Q: The target is a DUF4325 domain-containing protein: MNRFIFPTAQSENTVTVCITDVLGDKFCVVCEDGKRVYEHIAAVFNAGKRVRLSFKNGEDITSAFLAEAFFRLYANYPEELVDTSLSIADVNSDDAADIECIIQDVKDFLKNPQRFRDAIVAVMGEDSL

The starting nanobody, numbered sequentially along its chain, is: QVQLVESGGGLVQAGGSLRLSCAASGFTSRAALVGWYRQAPGKQRELVAAIIIYFAEMYGDSVKGRFTISRGNAKNTVYLQMNSLSVEDTAVYYCARLTRPRGGTSLDDLEPYWGQGTQVTVSS

The two are predicted to dock like this:
């Protein structure tokens, strides 16, 4: 029986984290999955390296899962570090745009949770909410 | 465009329960708010329950402890479980979403979407 151990060195300063490899599943549905992905990214950041987060082979990736992972990243690391050290790979342009919306919502919430709530009230509750 | 369809409304006796569901169809599955608002005759529309920032639950003061918002296993379905209903809960219940348009960088850019509404009537 031949087994290949892939001894390939990581790219010099960038580590690819494949979501389906981390989870052992192509479905990324629950918030606990977001925490597990966060933990893998955080370990790379703590080693002083960058992350290429790959969505290859993923299916049914939920906004709750993504928001959980991104919330933990932006809550625990400087915004500039996350923005420069995390890239998103293997997504189509529509999904990329949706992910950017989630990231912006997370950033806005972390910066000022009350302003985020007030913005919701202003839009949803015209004169009475 | 997002289409929101409520179901599960109807007539129920006071003290009873109902479960509302909202199915979203379309291409905007990333909503900063999903939730339920209601409007009784002659009154202003008010928040009932919402999930904001994808996971945080908010409730109106009059429904806390009686109503529960939840997501379905499908990413486009949201439920409202209403227990211990009283005549004061009689209203049209609207499913609502608030989304950031693509390329939007300001909280002023959030766009609201509303369902057609479903009637809930609580009899004594």
């Amino acid at each position: 029986m031949n087994r290949f151990i892939f001894p390939t060195a990581q790219s010099e300063n960038t580590v690819t984290v494949c979501i389906t490899d981390v989870l052992g599943d192509k479905f990324c549905v629950v918030c606990e999955d977001g925490k597990r992905v966060y933990e893998h990214i955080a370990a790379v950041f703590n080693a002083g390296k960058r992350v290429r987060l790959s969505f290859k082979n993923g299916e049914d990736i939920t906004s709750a899962f993504l928001a959980e992972a991104f919330f933990r990243l932006y809550a625990n690391y400087p915004e500039e570090l996350v923005d420069t050290s995390l890239s998103i790979a293997d997504v189509n342009s529509d999904d990329a745009a949706d992910i950017e919306c989630i990231i912006q919502d997370v950033k806005d919430f972390l910066k000022n949770p009350q302003r985020f709530r007030d913005a919701i009230v202003a839009v949803m509750g015209e004169d009475s909410l | 465009q997002v289409q929101l369809v409520e179901s599960g409304g109807g007539l129920v006796q006071a003290g009873g329960s109902l479960r509302l569901s909202c199915a979203a169809s379309g291409f905007t599955s990333r909503a900063a708010l999903v939730g339920w608002y209601r409007q009784a005759p002659g009154k202003q529309r008010e928040l009932v329950a919402a999930i904001i920032i994808y996971f945080a639950e908010m409730y109106g003061d009059s429904v806390k402890g009686r109503f529960t918002i939840s997501r379905g296993n499908a990413k486009n379905t949201v439920y409202l479980q209403m227990n211990s209903l009283s005549v004061e809960d009689t209203a049209v219940y609207y499913c609502a979403r608030l989304t950031r348009p693509r390329g939007g960088t300001s909280l002023d850019d959030l766009e609201p979407y509303w369902g057609q509404g479903t009637q809930v009537t609580v009899s004594s």

A: Every structure here is computed rather than measured, as is each verdict on whether a change strengthens, weakens or maintains binding.

Q: What does Y54L/L98Y do to the binder?

A: Predicted affinity decreases. Leucine at 54 loses the tyrosine's hydrogen bond to target D105 and its packing against S63 and I102. Tyrosine at 98 gains a hydrogen bond to target D127 but leaves I120 and M124, and the pose shifts. Lost hydrophobic packing at either site could be responsible.

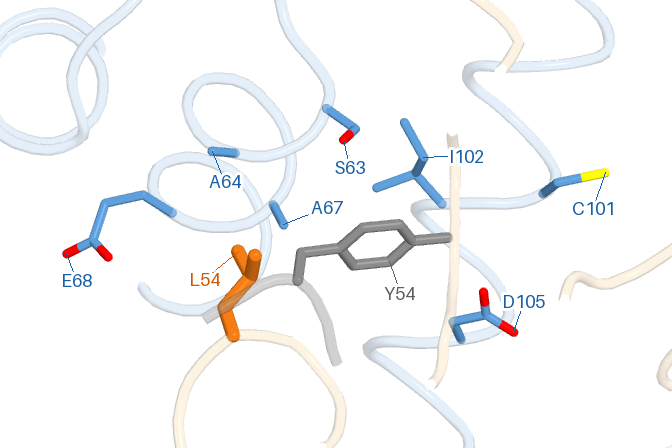
Y54L is shown near target S63, A67, I102 and D105, with the old side chain gray, the new one orange and target residues blue. Here and below, any dashes link polar atoms that lie close in one sampled model; only those that persist from model to model count as bonds in the text.

Q: How does I53L/R102P compare with the start?

A: Predicted affinity is about the same. Leucine at 53 keeps target D105, F109 and F116, losing V106, while proline at 102 gives up a salt bridge to target D94. The pose shifts and binder Y54 loses its hydrogen bond, so neither polar link appears indispensable.

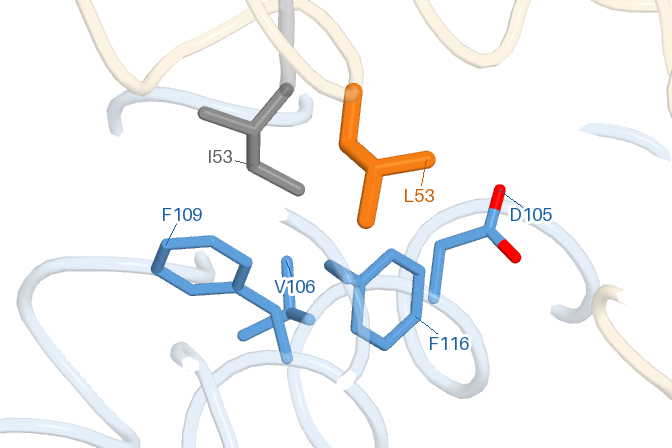
I53L is shown with target D105, V106, F109 and F116.

Q: What about Y54F/R100S?

A: This candidate decreases predicted affinity. Serine at 100 loses the arginine's salt bridges to target D105 and D108. In a shifted pose, phenylalanine at 54, lacking a hydroxyl, moves from target S63 and I102 toward F71, V106 and F109. The two effects cannot be separated here.

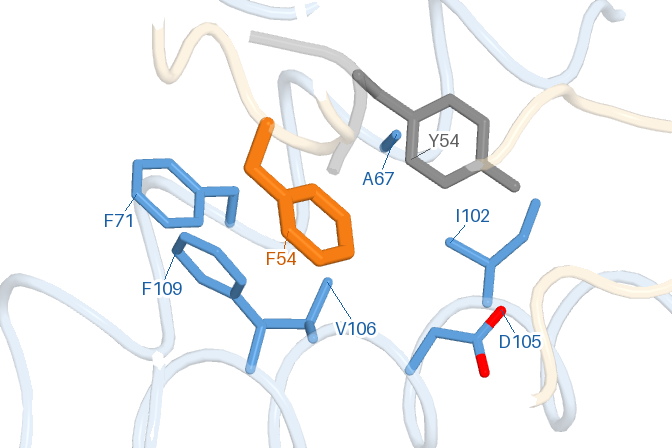
Y54F is shown near target A67, F71, D105 and F109, with the old binder laid onto the new pose.

Q: And A96I/L107H?

A: Predicted affinity holds roughly steady. Histidine at 107 trades packing against target D108, R115, F116 and A119 for a backbone hydrogen bond with R115. The pose shifts, and isoleucine at 96 reaches target V123, which may compensate.

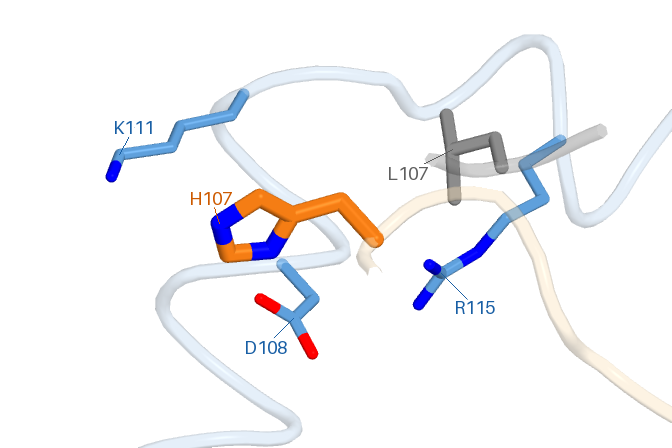
L107H is shown near target D108, K111 and R115, with the old binder laid onto the new pose.

Q: What comes of R30Y/I52V?

A: There is little change in predicted affinity. Position 30 exchanges a salt bridge with target D98 for a hydrogen bond to D105 and stays against I102. Valine at 52 retains target I120 and adds F116. These look like even trades.

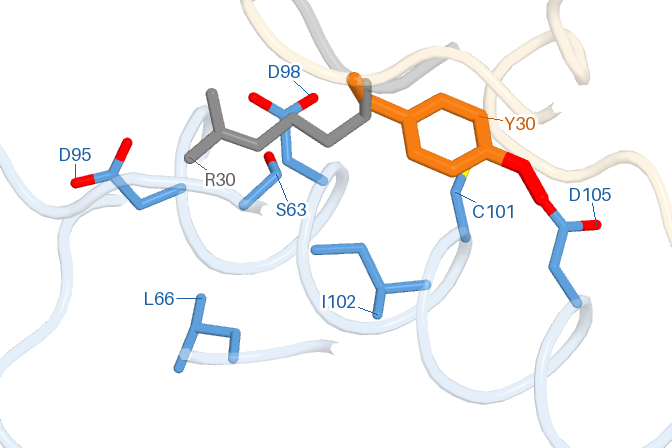
R30Y is shown with target S63, D98, I102 and D105.

Q: How does A32V/D108V in the binder fare?

A: Predicted affinity stays about level. Both positions are marginal to the interface: valine at 32 only grazes target D105, and position 108 loses a faint contact with target R115.

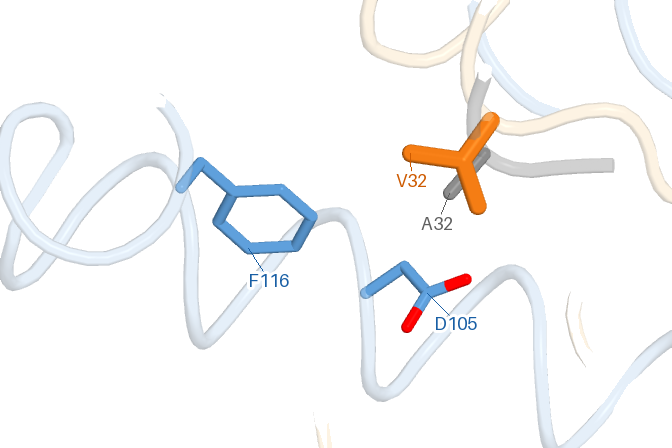
A32V is shown beside target D105 and F116.

Q: What happens with R30P/I53G?

A: Predicted affinity decreases, so the start remains the running best. Binder I53 lies against target D105, V106, F109 and F116, whereas glycine, with no side chain, only brushes F116. Uncovering that largely hydrophobic patch is a likely cost, though proline at 30 also gives up the salt bridge to target D98.

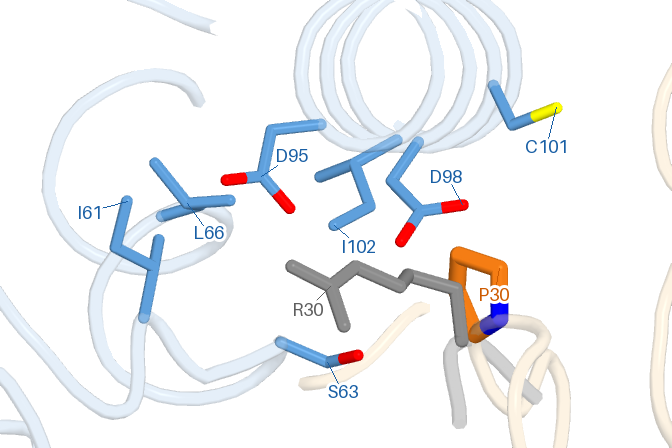
R30P is shown near target S63, D98 and I102.

Q: What about A56M/R100T?

A: Predicted affinity increases, and this candidate becomes the running best. Methionine at 56 reaches target F109, where alanine has no stable contact. Threonine at 100 loses the salt bridges to target D105 and D108, but binder R30 switches from target D98 to D105. Plausibly, the flexible methionine adds nonpolar packing while R30 partly covers for the missing charge.

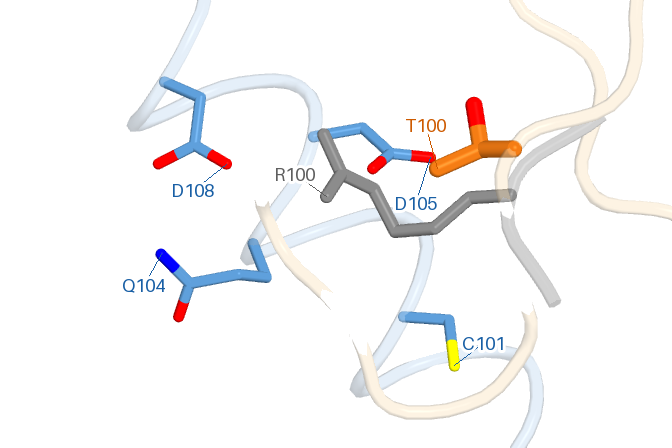
R100T is shown with target C101, Q104, D105 and D108.

Q: On that background, what does S29Y/F55Y do?

A: It decreases predicted affinity. Tyrosine at 29 gains packing against target D98 and I102, while tyrosine at 55 keeps target F71 but exchanges A67 for E68. A hydroxyl may suit the nonpolar spot around A67 poorly, although the contacts alone do not explain the decrease.

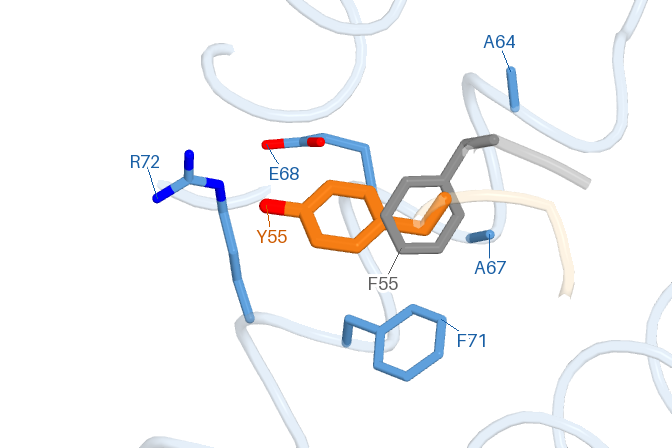
F55Y is shown near target A64, A67, E68 and F71.

Q: And A32I/I53K?

A: Predicted affinity decreases sharply. Isoleucine at 32 packs more fully against target F116 and I120. Lysine at 53 keeps the same target neighbours and even forms a salt bridge with D105. The likely problem is burying a charge beside target F109 and F116, since a salt bridge may not repay the cost of shedding water.

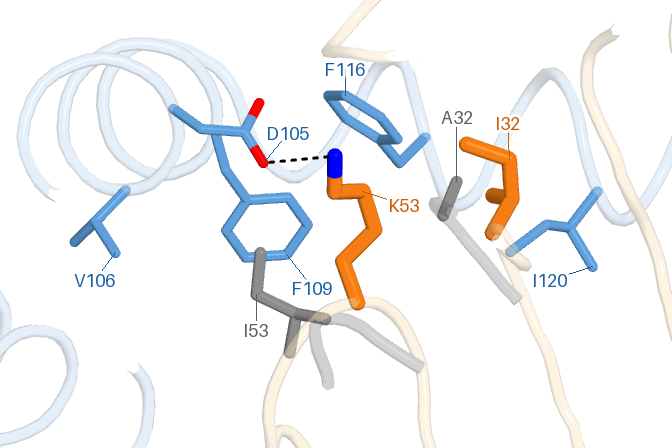
I53K and A32I are shown with target D105, F109, F116 and I120.

Q: How does A32I/M58W fare?

A: Predicted affinity increases, and both replacements join the running best. Tryptophan offers target L129 a broader surface than methionine does. Isoleucine at 32 only skims target D105 and F116, while binder L33, L110 and P112 gain contacts with target I120, V123 and M124, respectively. Neither replacement can take sole credit, but the shared A32I points to lysine as the previous candidate's liability.

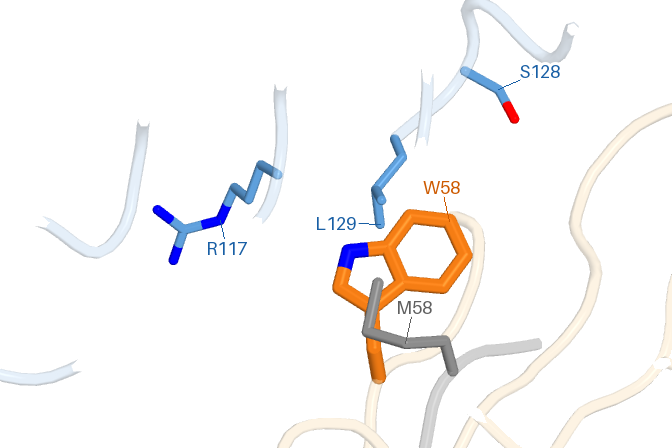
M58W is shown beside target R117, S128 and L129.

Q: What comes of R30E/Y54L?

A: The decrease in predicted affinity is large. Glutamate at 30 loses the arginine's contact with target C101 and salt bridge to D105, and it may be repelled by this acidic area. Leucine at 54 loses target I102 and D105 and scarcely reaches S63 and A67.

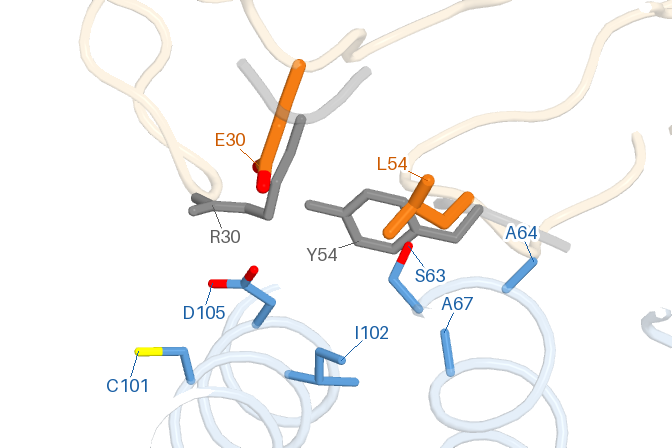
Y54L and R30E are shown near target S63, A67, C101, I102 and D105.

Q: What about I53R/L107D?

A: Predicted affinity decreases steeply, and the modelled pose is too uncertain to assign new contacts. In the running best, binder I53 and L107 both rest on target F116, with F109 and A119 among their other partners. Charges probably fit that nonpolar surface badly.

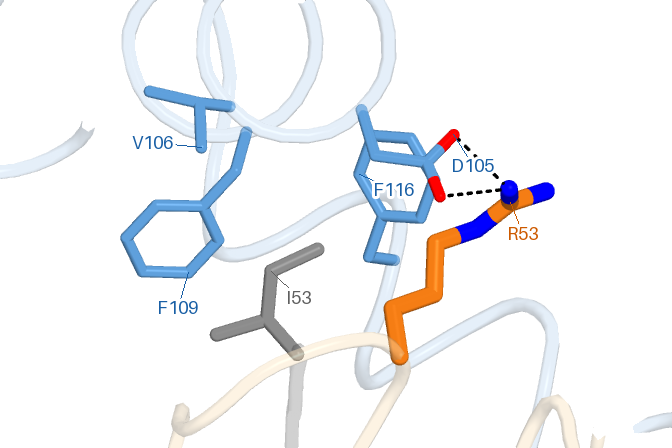
I53R is shown with target D105, V106, F109 and F116.

Q: What does Y54H/F55Y do?

A: This pair decreases predicted affinity. Histidine at 54 retains target S63, A67 and I102 but loses both packing and hydrogen bonding with D105. Tyrosine at 55 keeps target E68 and F71 but leaves A64 and A67, echoing the earlier F55Y candidate. Either change could contribute.

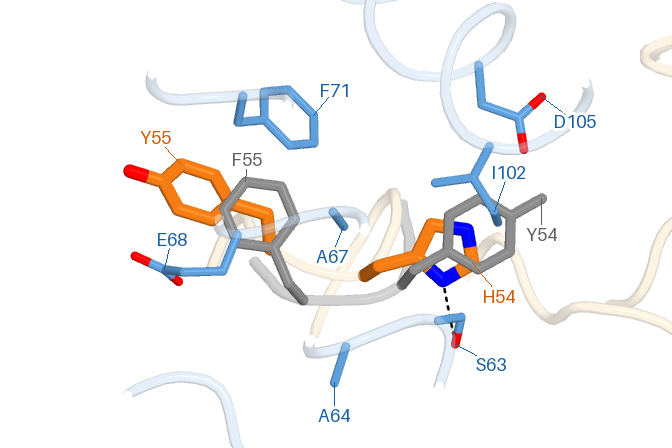
Y54H and F55Y are shown near target S63, A67, E68, F71 and D105.

Q: And L33D/Y54E?

A: Predicted affinity decreases. Aspartate at 33 still meets target I120, but sets a charge against a hydrocarbon side chain. Glutamate at 54 hydrogen-bonds to target S63 while losing I102 and D105, whose like charge may repel it. Binder L47 and W58 also lose target L129.

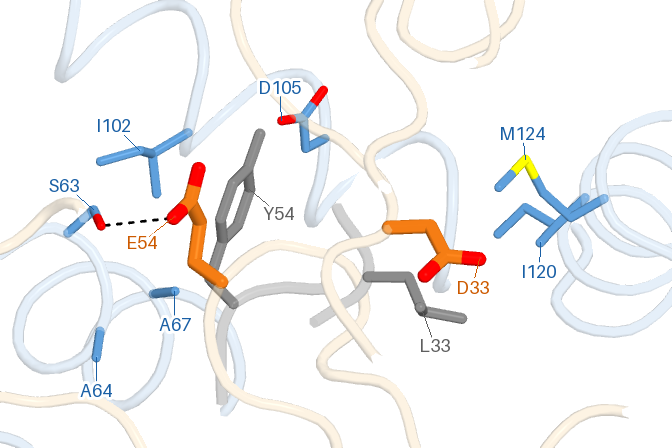
Y54E and L33D are shown with target S63, A67, D105 and I120.

Q: How does F55L/P112M compare?

A: It decreases predicted affinity. Leucine at 55 keeps target A64, A67, E68 and F71, though it may fill that space less well than a ring. Methionine at 112 retains target M124 but loses V123, and binder L33 loses target I120. The contacts single out no clear cause.

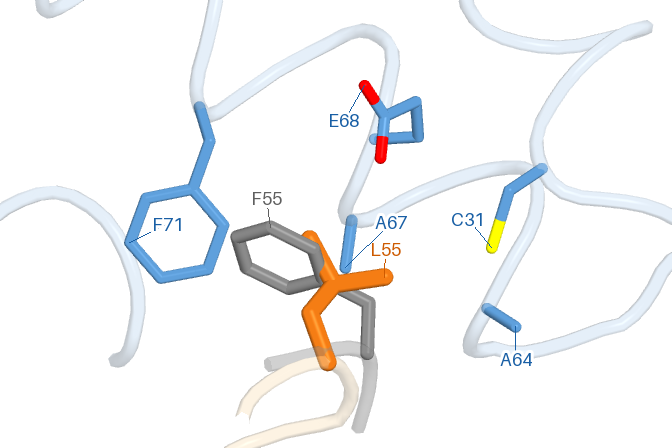
F55L is shown among target C31, A64, A67, E68 and F71.

Q: What happens with L33F/G104S?

A: Predicted affinity increases, making this the running best. Phenylalanine at 33 meets target I120 as leucine does, and serine at 104, like glycine, only grazes target C101. Binder R30, I32 and T105 gain packing against target I102, D105 and C101, respectively. A larger nonpolar side chain and small adjustments nearby may help, but neither replacement is tested alone.

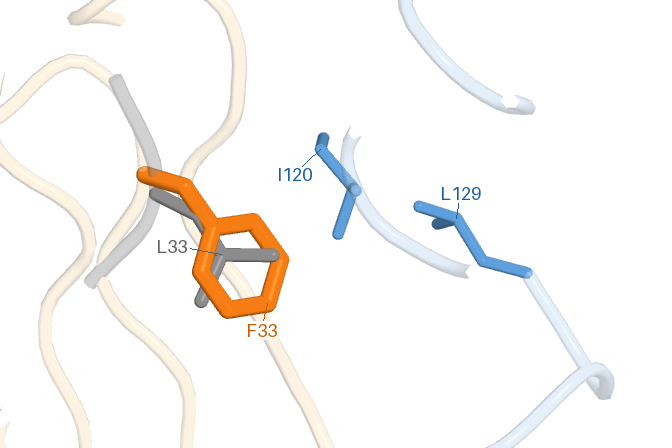
L33F is shown beside target I120 and L129.

Q: What about R30P/P112V?

A: Predicted affinity is essentially unchanged, and the pair is not carried forward. Proline at 30 touches target S63, giving up C101, I102 and the D105 salt bridge. Position 112 moves from target V123 to M124. New hydrogen bonds from binder Y37 and L47 to target S128 and D127 may offset the losses.

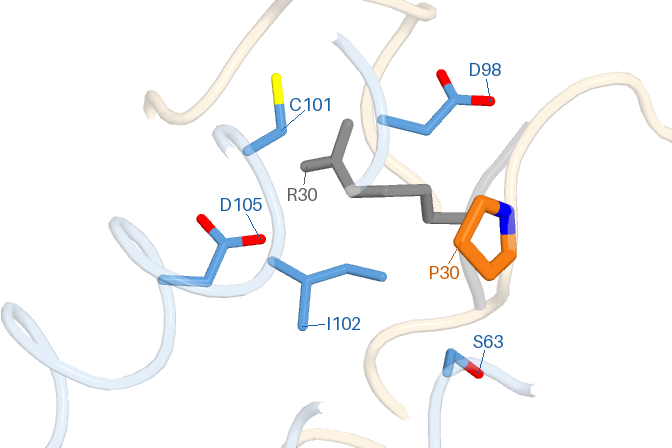
R30P is shown with target S63, C101, I102 and D105.

Q: Which candidate is best overall?

A: The one combining A56M/R100T, A32I/M58W and L33F/G104S. Its predicted affinity is far above the start's, and its interface is modelled with confidence. Its sequence is: QVQLVESGGGLVQAGGSLRLSCAASGFTSRAIFVGWYRQAPGKQRELVAAIIIYFMEWYGDSVKGRFTISRGNAKNTVYLQMNSLSVEDTAVYYCARLTTPRGSTSLDDLEPYWGQGTQVTVSS

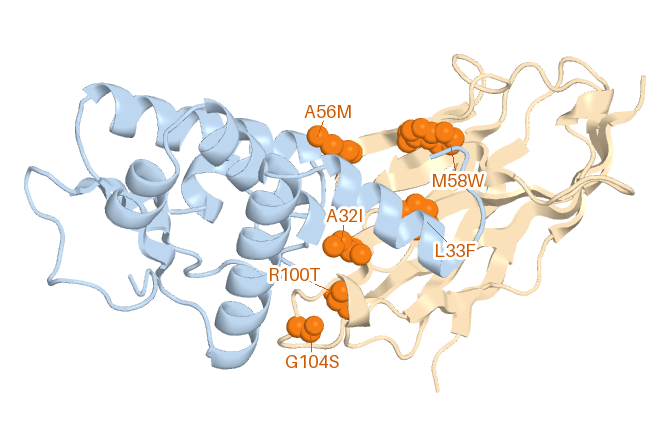
The whole final complex is shown with the target pale blue, the binder pale orange and side chains that differ from the start as orange spheres.

Q: What does this target want from a binder?

A: The predictions favor a hydrophobic, aromatic CDR2 loop against the target's helices, though paired replacements make each preference an inference. Binder position 53 suits isoleucine or leucine against target F109 and F116. Position 54 suits tyrosine, spanning target S63, A67, I102 and D105, and 55 suits phenylalanine against target A67 and F71.

Around that core, the favored combination includes binder M56 on target F109, W58 on target L129, I32 on target F116 and F33 on target I120. Binder L98, L107, L110 and W114 extend the nonpolar cover along target F116 to M124. Arginine at binder 30 complements target D105, but tyrosine and proline can be tolerated there, and the salt bridges from binder 100 and 102 appear dispensable.

The predictions argue most strongly against a positive charge at binder 53. They also disfavor glycine there, the tested departures from Y54 and F55, and candidates with acidic residues at binder 30, 33 or 107.